# Fitting a nanobody to a strand and its flanking loops on a YbaK/EbsC protein

An exposed stretch of protein strand poses a double chemical problem. Its backbone offers hydrogen bonds, but only to a partner in the right geometry, and the side chains around it mix oily surface with charge. A binder has to make up for whatever water it displaces. Our site, on a YbaK/EbsC family protein from Endozoicomonas, was such a strand together with its neighbouring loops and a bit of helix. Every structure and every effect on binding described here came from computer prediction, not measurement.

The target sequence was: MIDLHGFISEYGADWIKVFHPPVTSCDEFNNLFPELPGSRAKNLFLCDRKARQFYLLVIEDHKHLDWKHISKLAGKRLQMASVDNLKEQLNLDRGALSIFALINDPERKVTLMVDEDVWSSEAVQCHTLNNTNTAVVPIDGIKHFLTLTAHEALIISLPA

The starting nanobody was: QVQLQESGGGLVMTGGSLRLSCAVSGRTSSVKSVAWFRQAPGKEREFVSGMLNAFDYIYSADSVKDRFTISRDKTKNTVYLQMNSLKPEDTAVYYCAAMVESDVPVKMTEELFDYWGQGTQVTVSS

This is the structural model for those sequences.
Amino acid sequence: MIDLHGFISEYGADWIKVFHPPVTSCDEFNNLFPELPGSRAKNLFLCDRKARQFYLLVIEDHKHLDWKHISKLAGKRLQMASVDNLKEQLNLDRGALSIFALINDPERKVTLMVDEDVWSSEAVQCHTLNNTNTAVVPIDGIKHFLTLTAHEALIISLPA
Amino acid sequence: QVQLQESGGGLVMTGGSLRLSCAVSGRTSSVKSVAWFRQAPGKEREFVSGMLNAFDYIYSADSVKDRFTISRDKTKNTVYLQMNSLKPEDTAVYYCAAMVESDVPVKMTEELFDYWGQGTQVTVSS
């Protein structure tokens, strides 16, 4: 069982840690820190139509979701998961969702899908399980985190 | 365990320029950020500009970000503050400070900084 605070303290001691008032949108955060390094990504919690399979989709914040494309990649029709689904599966509210939420998925029930433009970036801006703390996480730090949680990232191509 | 020494202060006319230097010595590998603060007579010490080692990320107060530029020379463990277009309100003792964390609050505060220099006087005359 991995403690996120301990992981960041030990492995991410040099990462930029940003402390801010609660934010509810990417635009709200970007206004506070317009020059902060790292890919600005949004995190969407998705599921199949029967809410039996769950997905965390991480895409650049300016991109729009192409439902047909991501459903084709998943091999089934996808939709936004409910707030109740998110709480049940990852023990989080929507405003705190990031790749780090996968620490709450020890059985690996959530499939991670990552925009190739995020995956190829030098670093990613990630909430650290609340909407008042954000870290600038080098992509190697994301890869190391996923190794520890035993999740594999499905890298996808999404048009702007 | 970290020592900071400022230099480069002095008297300059309005519109002039100065370059401050901050030599960092001791356990320099523990330092994650170096910043400049200033204190005018009778006022609280205020943040000016800082640099995090991570990504060479620069953070400056709005009042100076168009006129002051922070930089560093890693081989000399020295951080510079290039001050251009100086105004009388820039008159202050300028302090170099070091932080062993890479923390960025919305408003930078002196409480985050672990080590401080003795300061160098900058005087901008009319």

Residues are numbered sequentially along each chain, with no antibody numbering scheme.

In the starting model, the binder's CDR3 ran alongside the target strand. The backbone of S102 hydrogen-bonded to target K17, that of V104 to K17 and F19, and that of V106 to F19. In CDR2, L52, A54 and Y57 gathered around target I16, while F55 lay against target P37, E122, A123 and V136. From CDR1, K32 formed a salt bridge with target D14.

Each candidate was built from, and compared with, the best design so far, which we will call the reference.

## CDR2 and the strand-facing loop

The first candidate, L52D/F55W/P105W, brought a large predicted loss and could not be placed on the target with confidence. In the reference, L52 touched target I16, F55 covered its mostly nonpolar patch, and P105 only grazed target F19 and F33. A carboxylate beside an isoleucine could be costly, and so could the bulk of either tryptophan, but their effects could not be separated.

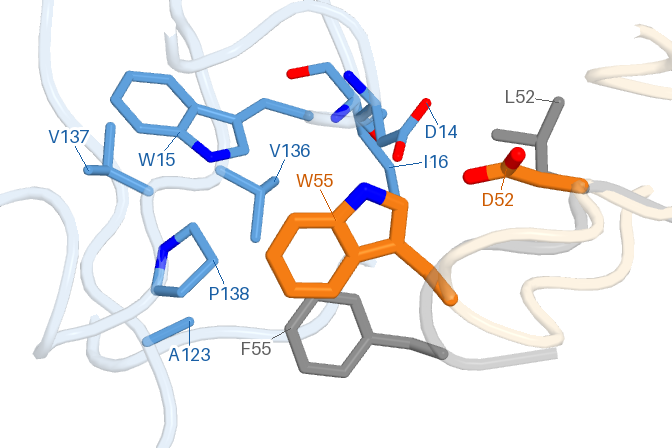
F55W and L52D overlaid on the reference pose near target I16, A123 and V136, with old side chains in gray, new ones in orange and target residues in blue. Only one of the repeated predictions is pictured each time, with dashes for its possible hydrogen bonds; the discussion ignores those that don't recur across predictions.

F55N alone was predicted to impair binding severely. The phenyl ring had rested on target P37, E122, A123 and V136, whereas the asparagine version had no reliable binding pose. A small polar amide probably could not replace the ring's broad hydrophobic contact.

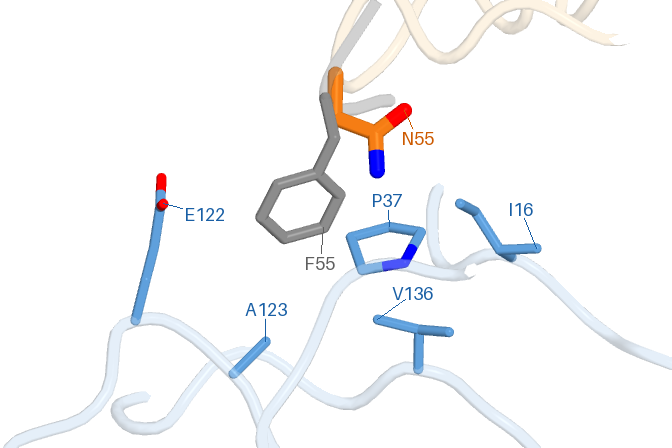
F55N overlaid on the reference pose, with target P37, E122, A123 and V136.

With P105M, the predicted loss was again large, and the model no longer settled on a complex. The proline's faint contact with target F19 and F33 hardly explained this. Proline restricts the backbone, however, and this one may have held CDR3 in shape between the hydrogen-bonding residues 104 and 106.

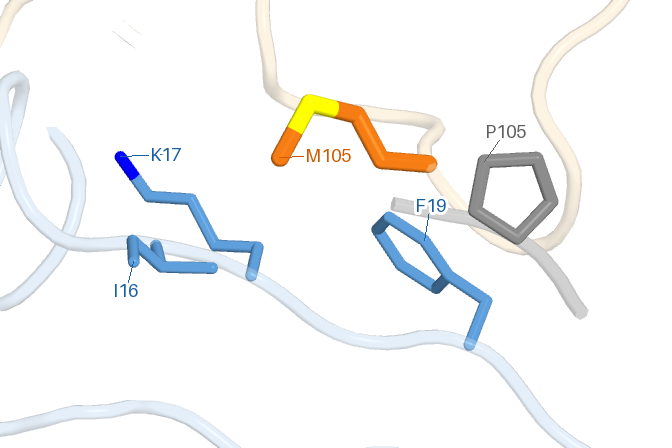
P105M overlaid on the reference pose beside target I16, K17 and F19.

V104L gave a predicted gain and became the reference. Like the valine, the leucine lay against target V18 and kept the backbone hydrogen bonds to K17 and F19. Since the partners were unchanged, the reason was uncertain, though the longer side chain may have filled the nonpolar space beside the strand more snugly.

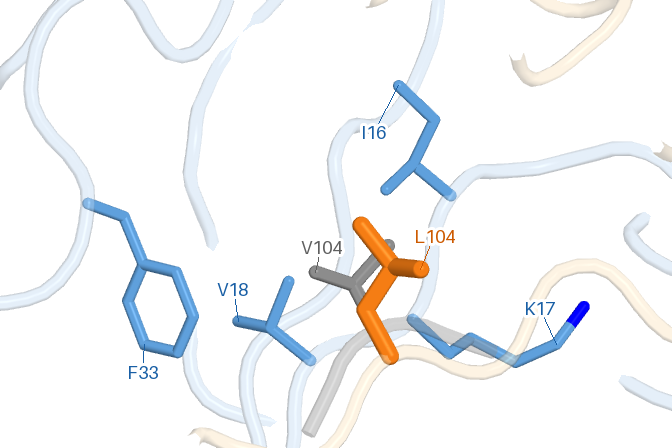
V104L with target I16, K17, V18 and F33.

## Around target I16

The next candidate, L52A, was predicted to impair binding greatly, leaving no trustworthy pose. The leucine had reached target I16, and a lone methyl group was presumably too short to do the same. That contact may have mattered more than its modest extent suggested.

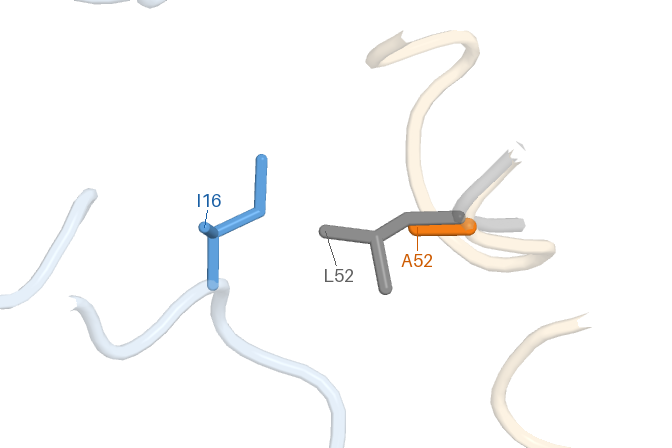
L52A overlaid on the reference pose next to target I16.

A large predicted loss also followed S102L. The serine had bonded to target K17 through its backbone, and with leucine the binding mode became uncertain. Leucine has the same backbone groups, so the likelier trouble was its bulky side chain, crowding the place where the chains came together.

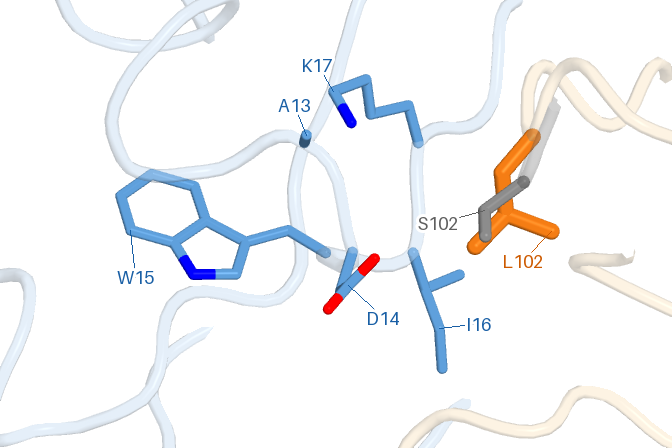
S102L with the target segment from A13 to K17.

Y57N was predicted to impair binding sharply. In the reference, the tyrosine spanned target I16, E35, L36 and P37, while the variant yielded no dependable complex. Asparagine probably lacked the reach and the flat nonpolar face needed to bridge these loops.

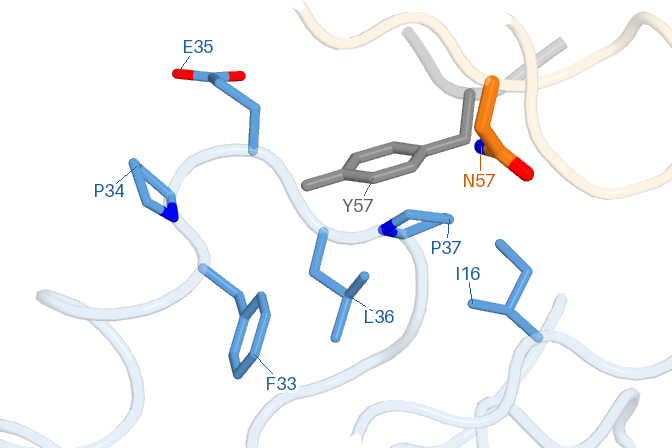
Y57N overlaid on the reference pose, with target I16 and the stretch from F33 to P37.

Y57F, which removed only the hydroxyl, produced a large predicted loss as well, with no convincing pose. In principle the ring could still have covered target I16, E35, L36 and P37, and the hydroxyl had shown no hydrogen bond to the target. The contacts left this result unexplained.

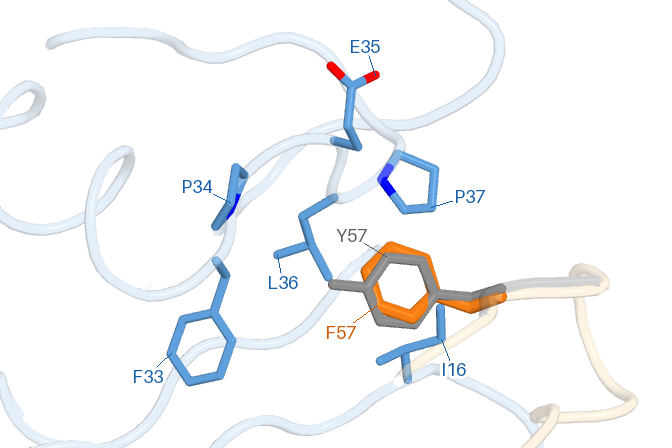
Y57F overlaid on the reference pose near target I16, E35, L36 and P37.

## The strand and the neighbouring loop

The combination S102D/D103W/L104T was predicted to impair binding heavily. These positions had paired with the backbone of target K17 and F19 and touched the side chains of V18 and F19, an arrangement that could no longer be modelled with confidence. The candidate added a charge at 102, bulk at 103 and a shorter, polar side chain at 104, and any of these might have been responsible.

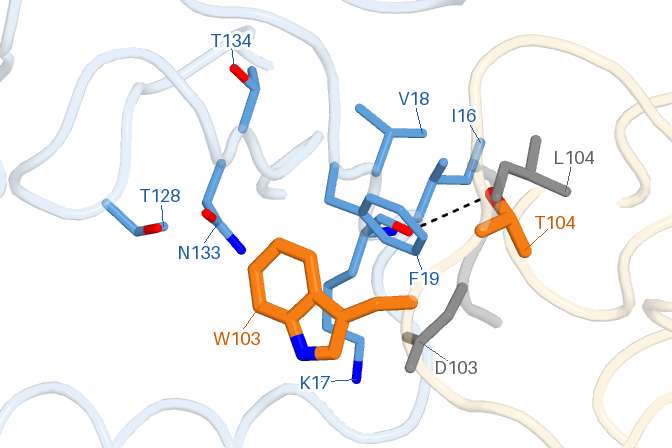
D103W and L104T with target I16, K17, V18 and F19.

For Y57W, the outcome was a large predicted loss. The tyrosine's contacts with target I16, E35, L36 and P37 gave way to an uncertain pose. Aromatic character was evidently not enough, and the wider indole may have fitted poorly between the loops.

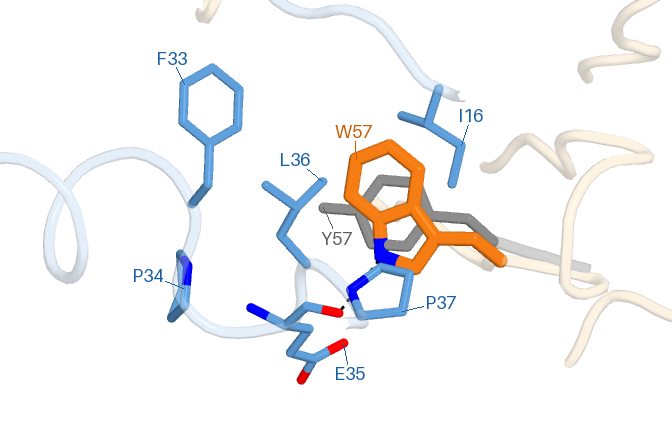
Y57W with target I16 and the stretch from F33 to P37.

S102R was predicted to impair binding substantially, and no credible complex remained to show the serine's backbone bond to target K17. Although target D14 was nearby, its charge brought no apparent rescue. Arginine and leucine differ greatly in polarity, so their shared result at this position suggested a shortage of room.

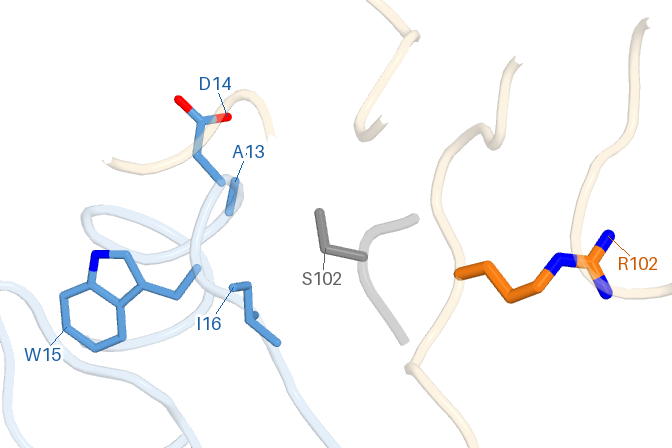
S102R with target A13, D14, W15 and I16.

D103L delivered a large predicted gain and became the new reference, with V104L carried along. Both aspartate and leucine lay against target F19, but leucine offered that ring a hydrocarbon surface with no charge to strip of water. Neighbouring residues gained contacts too: binder S102 hydrogen-bonded to the backbone of target W15, and binder L104 reached target I16 and F33. A better match at 103 seemed to have let the whole segment settle more closely.

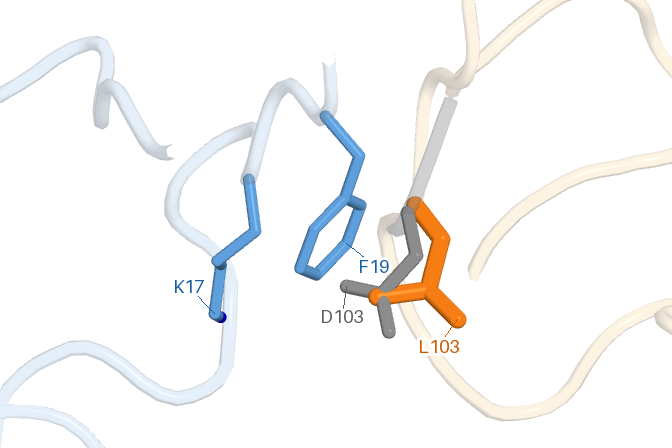
D103L beside target K17 and F19.

## The CDR2 surface and the approach to the strand

L52Y/F55Y/L103H led to a large predicted loss, without a well-defined pose. The original side chains had met target I16, the patch around P37 and V136, and F19, respectively. Each change put a polar group against a largely nonpolar surface, a plausible common cost, although no single change could be blamed.

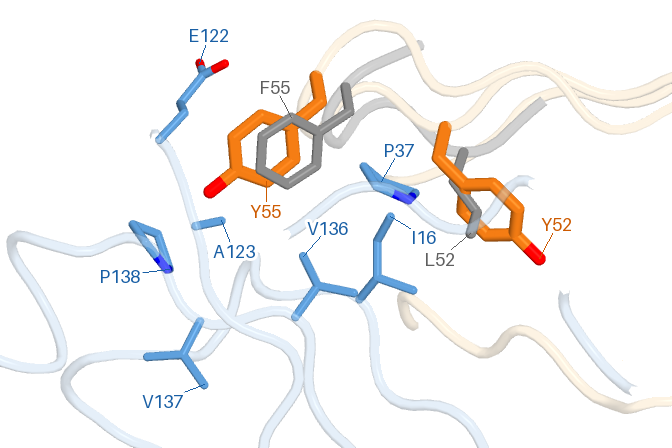
F55Y and L52Y with target I16, P37, A123 and V136.

L52F/Y57F/S102A was predicted to improve binding, and all three changes passed into the reference. F52 kept the leucine's contact with target I16. F57 touched I16, L36 and P37, as the tyrosine had, and also E35, a contact that had come and gone in earlier models. A102 gave up the serine's hydrogen bond to target W15 but retained the backbone bond to K17, and binder V106 regained contact with target L32.

Y57F had caused a large predicted loss on its own, so its effect appeared to depend on context. Perhaps the two phenyl rings fitted well together around target I16, or perhaps L103 now anchored the complex firmly enough to tolerate the change. The credit belonged to the set as a whole.

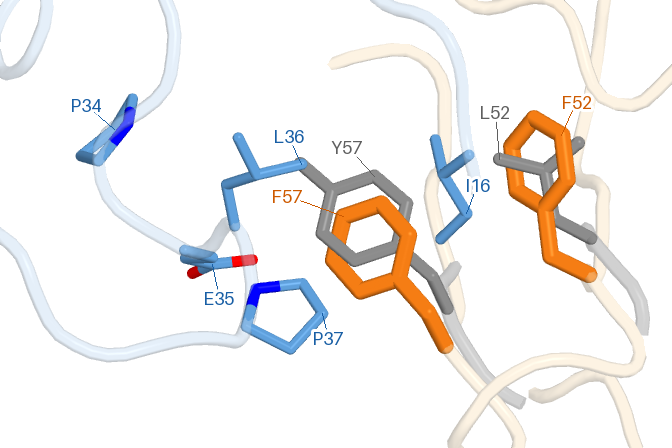
Y57F and L52F with target I16, E35, L36 and P37.

V100K left predicted binding essentially unchanged and was not kept. Neither valine nor lysine made a lasting contact with the target, so the added charge probably had little to act on.

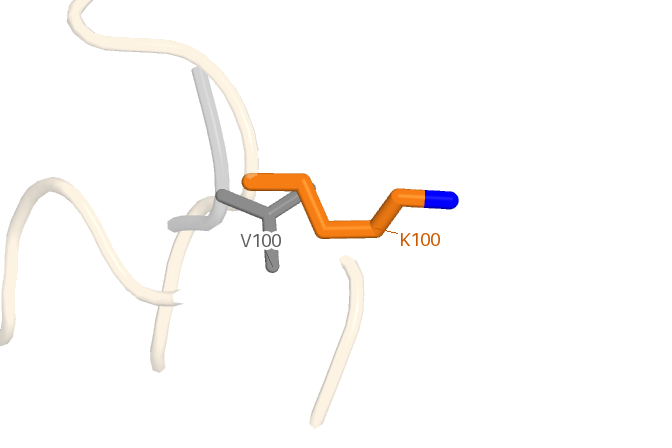
V100K, with no target residue close enough to be drawn.

## The interface as a whole

The best design overall carried L52F/Y57F/S102A/D103L/V104L. It had a confidently modelled interface and showed a large predicted gain over the starting nanobody.

Its sequence was: QVQLQESGGGLVMTGGSLRLSCAVSGRTSSVKSVAWFRQAPGKEREFVSGMFNAFDFIYSADSVKDRFTISRDKTKNTVYLQMNSLKPEDTAVYYCAAMVEALLPVKMTEELFDYWGQGTQVTVSS

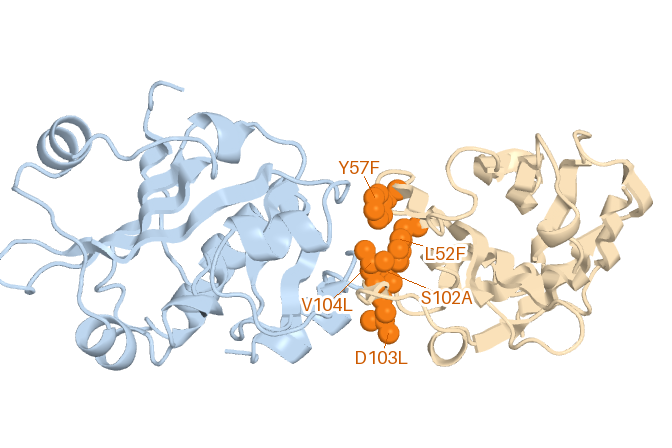
The whole final complex, with the target in pale blue, the binder in pale orange and the side chains that differ from the start as orange spheres.

The predictions favored a binder that paired its CDR3 backbone with target K17 and F19 and surrounded that pairing with nonpolar side chains. Leucine at binder position 103, against target F19, gave the largest predicted gain from a single change. Leucine also suited 104, among target I16, V18 and F33. Position 102 called for something small, serine or alanine, and 105 was best left as proline. Binder V106 against target H20, L32 and F33, and the salt bridge from binder K32 to target D14, persisted but were never tested by substitution.

In CDR2, the models favored a sizeable hydrophobe at 52 against target I16, phenylalanine at 55 over P37, A123 and V136, and a six-membered aromatic ring at 57, where phenylalanine was preferred only in company with other changes. They argued against bulk at 102, a charged aspartate at 103, trimming 52 to alanine, asparagine at 55 or 57, and tryptophan at 57. What this target appeared to want was a closely fitted hydrophobic surface that left the backbone pairing undisturbed.